# Fitting an antibody to an archaeal helix-turn-helix protein

How does an antibody grip a surface where greasy side chains sit right beside charged ones? The target, an HTH hxlR-type domain-containing protein from a Thermoprotei archaeon, offers prolines, phenylalanines and leucines among lysines, arginines and acids. A binder has to cover the former without stranding the latter away from water.

Target sequence: MKREFWRALRVAEPFTASYIYEILLEISKGPKRFVDLKEACPNEKTRSKRLKELLRKQLIKAVVLEDPFNRPRIFYVLTEKGDRVLSALRKLREVCVEKG

Starting antibody Fv: VH: EVQLVESGGGLVQPGGSLRLSCAASGFTLDDDLIHWVRQAPGKGLEWVARINIKKGNTNYADSVKGRFTISADTSKNTAYLQMNSLRAEDTAVYYCARADLRKTFRGLDYWGQGTLVTVSS VL: DIQMTQSPSSLSASVGDRVTITCRASQDIVNVLAWYQQKPGKAPKLLIYSHKQLESGVPSRFSGSGSGTDFTLTISSLQPEDFATYYCQQLLNRTYTFGQGTKVEIK

Predicted complex (target, then binder):
């Protein structure tokens, strides 16, 4: 578990190039469609890959919502696990940029 | 300065009609929802209706469905609430409020000051 | 329609007190909840969106918590300007229902 987690972090590239933090951060602000995440992760192929990875890890889930468009749309929402991971990533980023 | 300003409120008899306006200034209505929310004297907030400005689709509370119509004229940067078949229970301050669709599922971040509608015989 | 039930309907508190207000949805609203403050004669003001995200310009003494159907607004140290009525609202579906409100009064 612990060794597999650190290996996954190393293999998945540090979060500066991964878009994982940026995607989780945007989803934490409310349900998001695929297109709503364009600024967090501009490349559609990468965005799709990251969302599939986040779904597999159960950090987000997909729900079907109709409003405000009056048509079914897929939205991504943060799970409780995803919220805890985002909080840990925020703390890690704060420590990495801390000057004292 | 970003503002929403309601107008068109007043005294009307039961069965009568009024049209409320919600004029936006300091920003252009585009990817926005405009909501109407009312508050009877001494009571809480009650959601009435909303319109997607860009798409034109609408939703209404059951209490007003069939009697009220929400609309918008983007050339005038204004939304409207047409109220027909008014009843005493429609007496309230009517607020218009905005939700930004570029930031979906966030709350109503701009509100007007309200306009009073009194329905009394 | 999703029913939103606030508790309590009113409370009395002193400056410096910690205040909690609860809001319950009749079904899971996937955390799509906003909190508003309203002072007499004024329009409501958005405080918190997506159940715990602080709106820009809102003091950090305000916080939101909860998930699913049960949500809490907390004021960590009540200030004189915080005496007001507070409302929750679900924004998940087409009825955008408000709670009935909680009046916070000076003790």

All structures here are computed, and every change in binding is a prediction rather than a measurement. Binder residues are marked VH or VL and numbered sequentially along each chain; unmarked residues are the target's. Each mutant is compared with the parent sequence, the best design so far.

## VH R50S and VL Y49W

Relative to the parent sequence, VH R50S/VL Y49W makes the antibody a poorer predicted binder. In CDR-H2, VH R50 forms a salt bridge with D67 and a hydrogen bond to N70, and the short serine keeps neither. The framework tryptophan rests against K29 as the tyrosine does, so the missing arginine is the likelier cause.

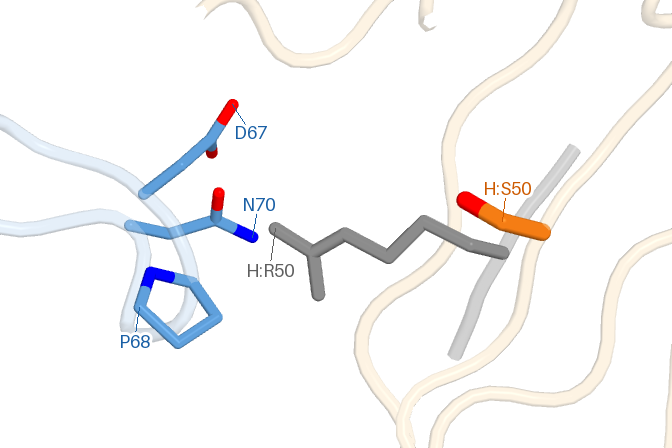
VH R50S near D67, P68 and N70, with the old side chain gray, the new one orange and target residues blue. These views use one predicted model apiece and draw its polar contacts as dashes; the text counts only contacts that most of the models share.

## VH R50Y/R106P

The computed consequence of VH R50Y/R106P is weakened binding. Tyrosine also fails to hold D67 and N70, and VL Y96 loses D67 too. Proline in CDR-H3 removes a positive charge near K29, but sacrifices the packing against that lysine.

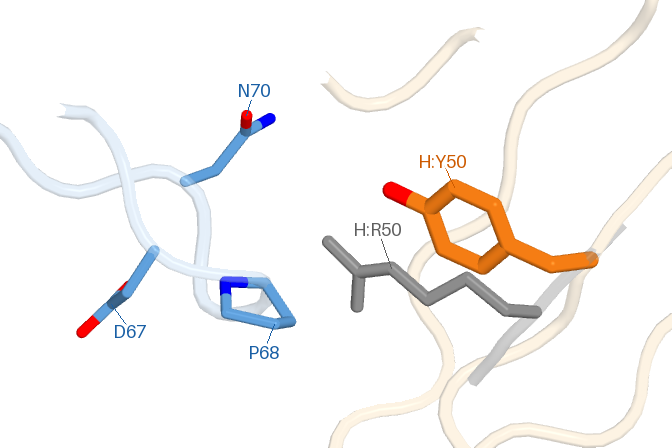
VH R50Y with target D67, P68 and N70.

## VH T104F and VL H51K

With VH T104F/VL H51K, the antibody likely ranks above the parent sequence as a binder. The CDR-H3 threonine only grazes P31, whereas phenylalanine lies against P68 and F75. In CDR-L2, lysine replaces an unengaged histidine and pairs with D83. CDR-H2 gains contact with F69, although VH R50 loses its salt bridge. Either replacement could be responsible, and both carry forward.

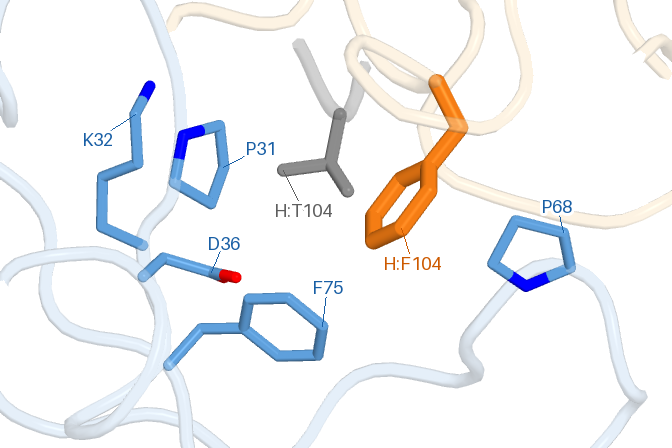
VH T104F with target P31, P68 and F75.

## VH N52E/F104S

The VH N52E/F104S mutant is predicted to be less able to bind. VH N52 hydrogen-bonds to the P68 backbone and leans on F69, while glutamate hardly reaches either. Serine gives up the ring's packing on P68 and F75. The VH R50 salt bridge returns, apparently without making up the loss.

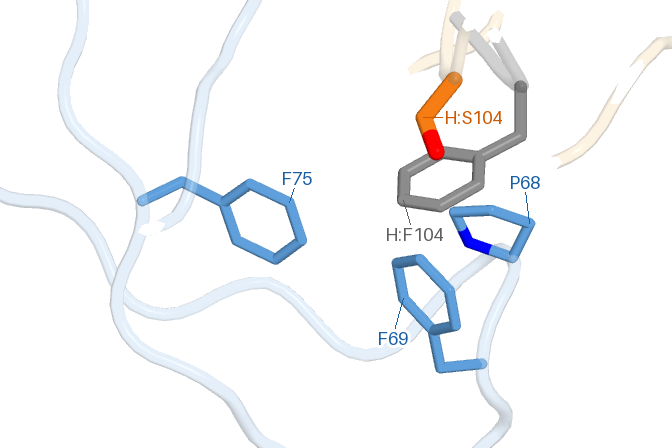
VH F104S with target P68, F69 and F75.

## VH N57D/F105L

Against the parent sequence, VH N57D/F105L yields a far poorer binder in the prediction. VH F105 spans P31, L65 and F75, but leucine reaches only P31. Aspartate in CDR-H2 loses the asparagine's contact with F69 and its hydrogen bond to the P68 backbone, plausibly because a carboxylate cannot donate one.

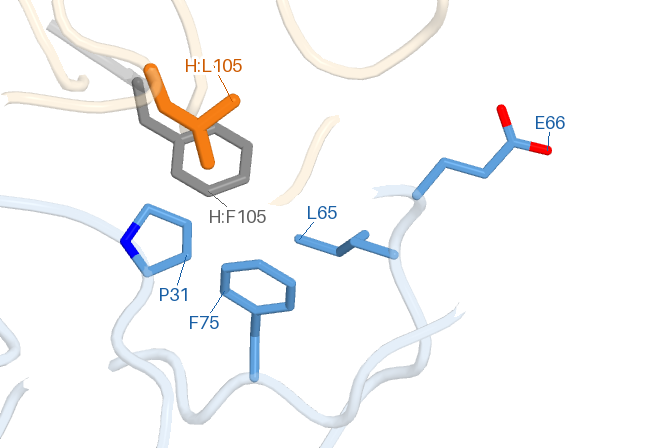
VH F105L with target P31, L65 and F75.

## VL K52R/Q53T

The expected result of VL K52R/Q53T is weaker binding. Arginine preserves the lysine's salt bridge to D83. Threonine, however, loses the glutamine's hydrogen bond to the S28 backbone and its packing on K29, suggesting that a short, branched side chain fits poorly here.

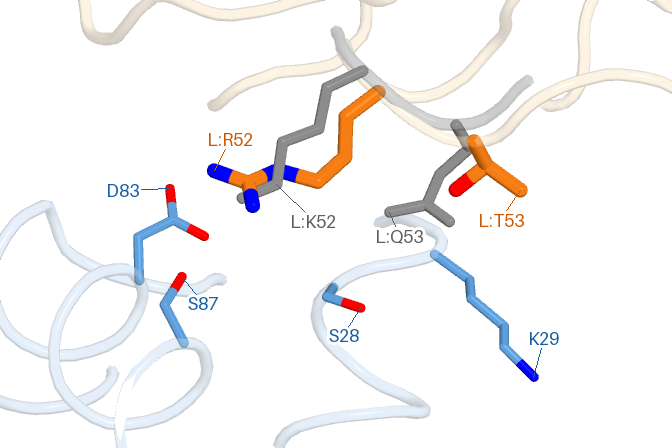
VL K52R/Q53T with target S28, K29 and D83.

## VH K55N/N59Q

With VH K55N/N59Q, the antibody likely ranks alongside the parent sequence. Asparagine meets F69 as the lysine does, and VH position 59 only brushes N70 with either amide. Neither seems very demanding, and the parent sequence stays.

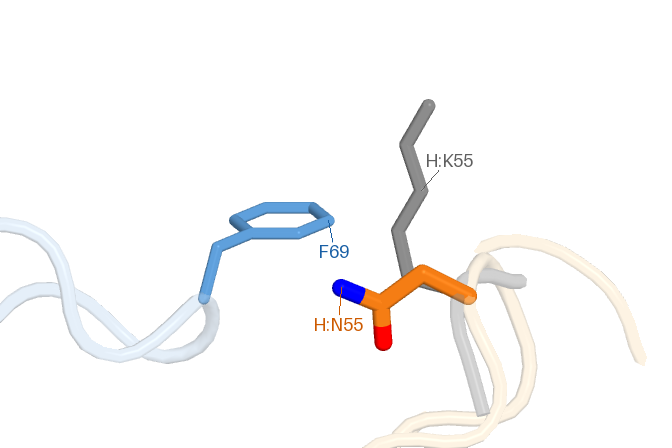
VH K55N with target F69.

## VH N52M and VL S50D

VH N52M/VL S50D is predicted to leave the antibody less able to bind. Methionine contacts P68 and F69, and aspartate contacts K29 and G30, but each forfeits a backbone hydrogen bond, to P68 and K29 respectively. The aspartate forms no salt bridge with K29 in return, and VH N57 also loses its bond to P68.

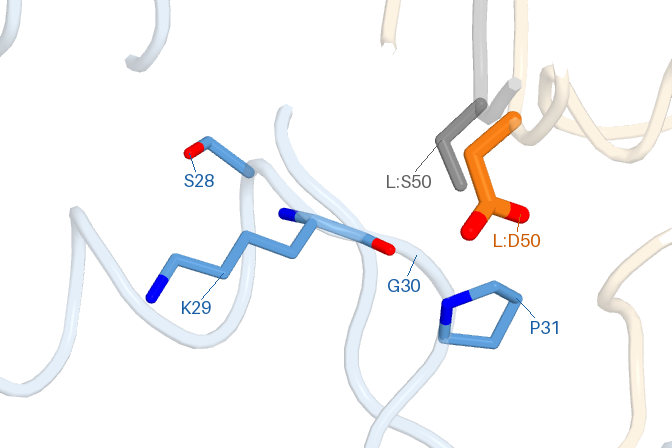
VL S50D with target K29, G30 and P31.

## VH F104R/R106G

Compared with the parent sequence, VH F104R/R106G gives a poorer predicted binder. The new arginine retains F75 but loses P68 and brings a positive charge close to R33. Glycine removes a similar pairing with K32, so one possible repulsion is traded for another, with less nonpolar surface covered.

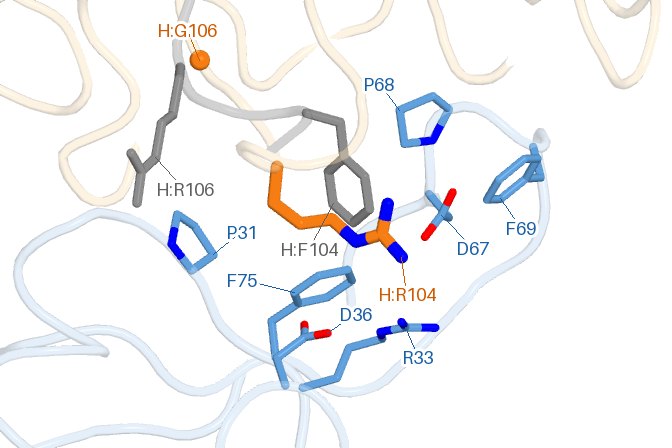
VH F104R/R106G with target R33, P68 and F75.

## VH F104L and VL V32Y/R94Q

The modelled consequence of VH F104L with VL V32Y/R94Q is greatly weakened binding, though the complex is too uncertain to read contacts from. In the parent sequence, VH F104 covers P68 and F75, VL V32 touches P31, and VL R94 pairs with E66. Which replacement does the damage is unclear.

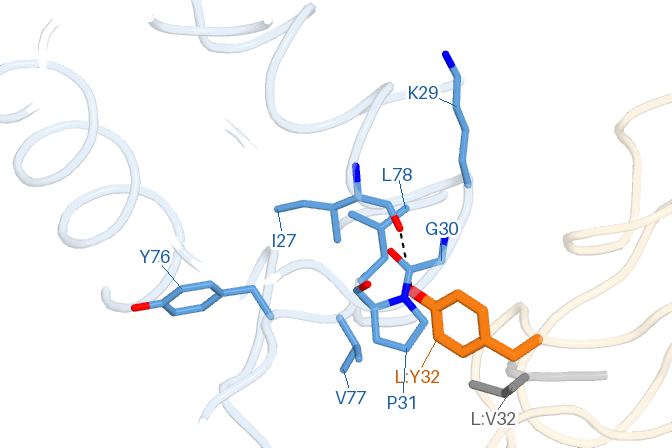
VL V32Y with target K29, G30 and P31.

## VL K52Y/Q53N

With VL K52Y/Q53N, the antibody likely ranks above the parent sequence. Tyrosine exchanges the D83 salt bridge for a hydrogen bond and lays its ring against S28 and D83. Asparagine keeps the glutamine's S28 backbone bond and K29 contact. The added packing may explain the gain, and both replacements are kept.

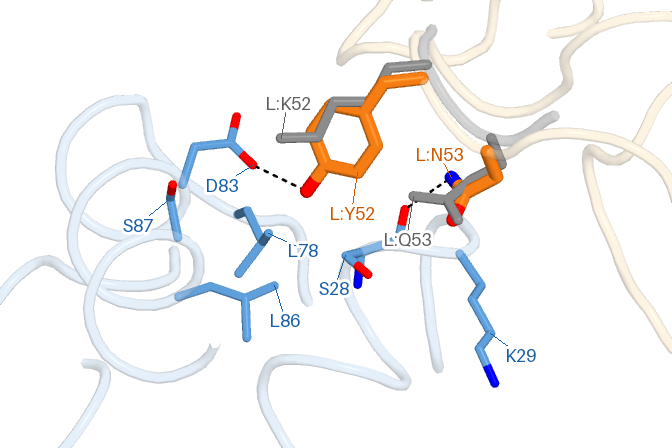
VL K52Y/Q53N with target S28, K29 and D83.

## VH N52A/N57V and VL V30L

The VH N52A/N57V mutant with VL V30L is expected to bind better. Both asparagines give up hydrogen bonds to the P68 backbone, but alanine fits against P68 and F69, and valine against F69 and N70. VH R50 gains packing on P68, while the CDR-L1 leucine shifts contact from L65 and V77 to V63. Compact nonpolar groups may suit this loop better than the earlier acids or long methionine. All three carry forward, with their individual shares unknown.

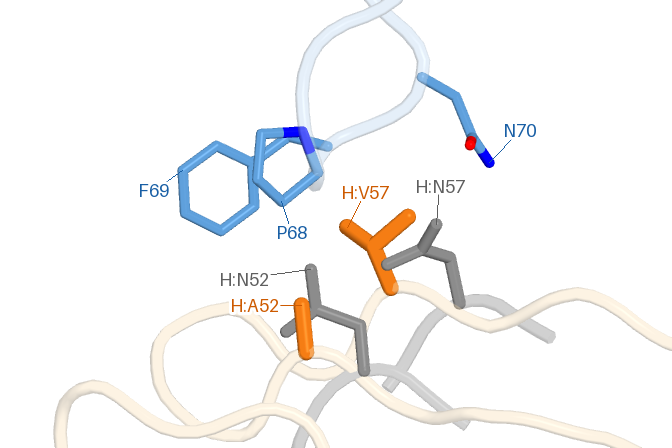
VH N52A/N57V with target P68, F69 and N70.

## VH L101E and VL S50T

Relative to the parent sequence, VH L101E/VL S50T makes an equivalent predicted binder. Glutamate in CDR-H3 touches P68 and F69 as leucine does, presumably through its carbon stem. Threonine keeps the hydrogen bond to the K29 backbone and trades the one to G30 for packing. Neither is adopted.

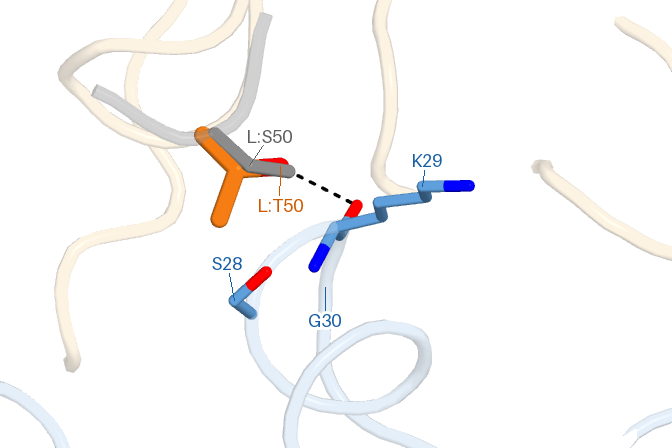
VL S50T with target S28, K29 and G30.

## VH K55Y and VL Y49I

The predicted consequence of VH K55Y/VL Y49I is much weaker binding. The new tyrosine keeps F69 and removes a positive charge near R71. Isoleucine, though, scarcely reaches K29, which also loses VH R106. Since a flat ring can shelter a lysine's long carbon chain, the VL replacement is the likelier culprit.

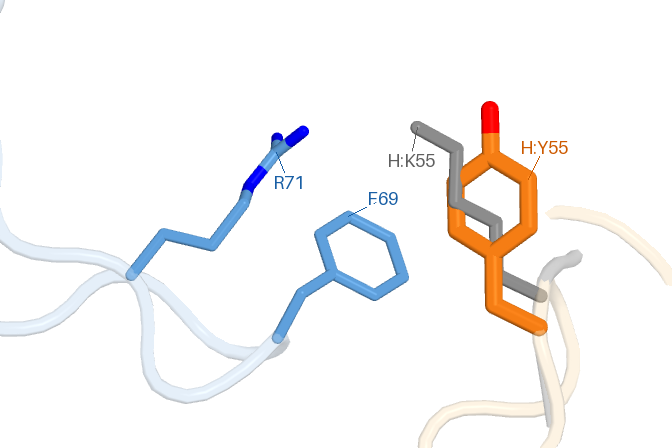
VH K55Y with target F69 and R71.

## VH L101P and VL S50D

With VH L101P/VL S50D, the antibody likely ranks far below the parent sequence. Proline loses F69 and nearly all contact with P68. Aspartate drops the serine's hydrogen bonds to the K29 and G30 backbone, and both VL Y49 and VH R106 leave K29. Both sides of the interface appear to suffer.

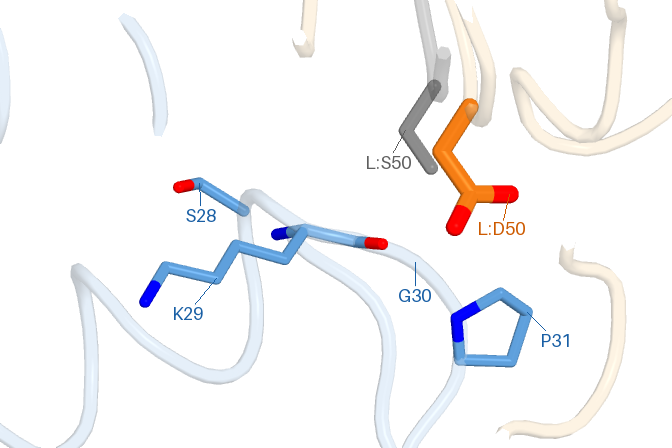
VL S50D with target S28, K29 and G30.

## VH R50Y/F105L

VH R50Y/F105L is predicted to leave the antibody far less able to bind. Tyrosine preserves the arginine's contacts with P68 but loses the hydrogen bond to N70, and VH V57 loses N70 too. Leucine holds P31 and F75 but misses L65, the same gap seen with this replacement before.

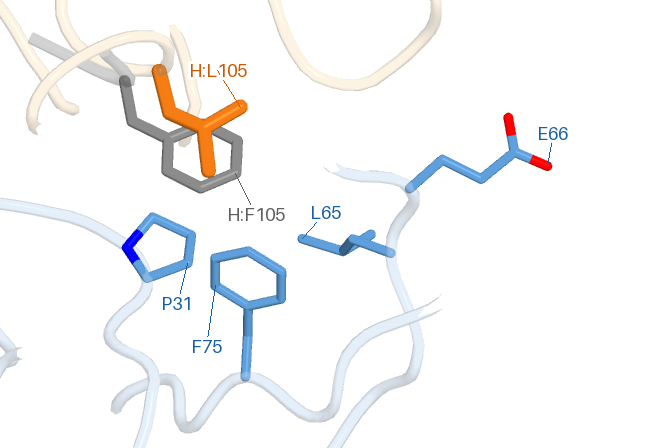
VH F105L with target P31, L65 and F75.

## What this target wants

The best design carries VH N52A/N57V/T104F and VL V30L/H51K/K52Y/Q53N. It is predicted to bind far better than the starting antibody, with a confidently modelled interface.

Its sequence: VH: EVQLVESGGGLVQPGGSLRLSCAASGFTLDDDLIHWVRQAPGKGLEWVARIAIKKGVTNYADSVKGRFTISADTSKNTAYLQMNSLRAEDTAVYYCARADLRKFFRGLDYWGQGTLVTVSS VL: DIQMTQSPSSLSASVGDRVTITCRASQDILNVLAWYQQKPGKAPKLLIYSKYNLESGVPSRFSGSGSGTDFTLTISSLQPEDFATYYCQQLLNRTYTFGQGTKVEIK

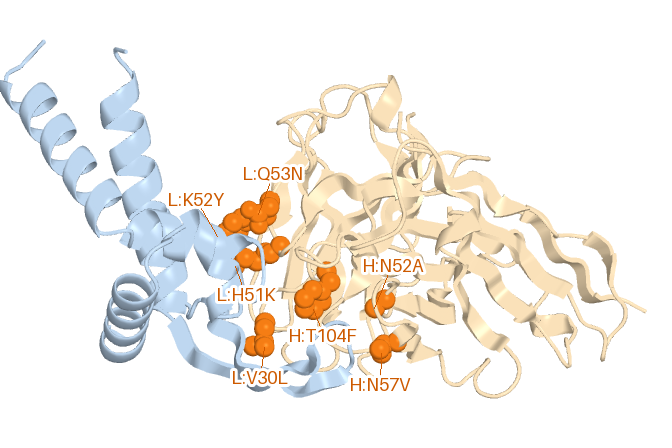
The whole final complex, with the target pale blue, the binder pale orange and side chains that differ from the start as orange spheres.

The predictions favor phenylalanines at VH 104 and 105, covering P31, L65, P68 and F75. Around P68, F69 and N70, they favor compact nonpolar residues at VH 52 and 57, beside an arginine at VH 50.

At S28 and K29, they favor an aromatic ring at VL 49, a small hydroxyl at VL 50 and an amide at VL 53, the last two bonding to backbone. D83 is best met by lysine at VL 51 and tyrosine at VL 52.

Replacements always come in groups here, so individual blame is inferred. Still, the predictions argue against removing the CDR-H3 rings or VH R50, proline at VH 101 or 106, and acids at VH 52, VH 57 or VL 50, where they find no charged partner.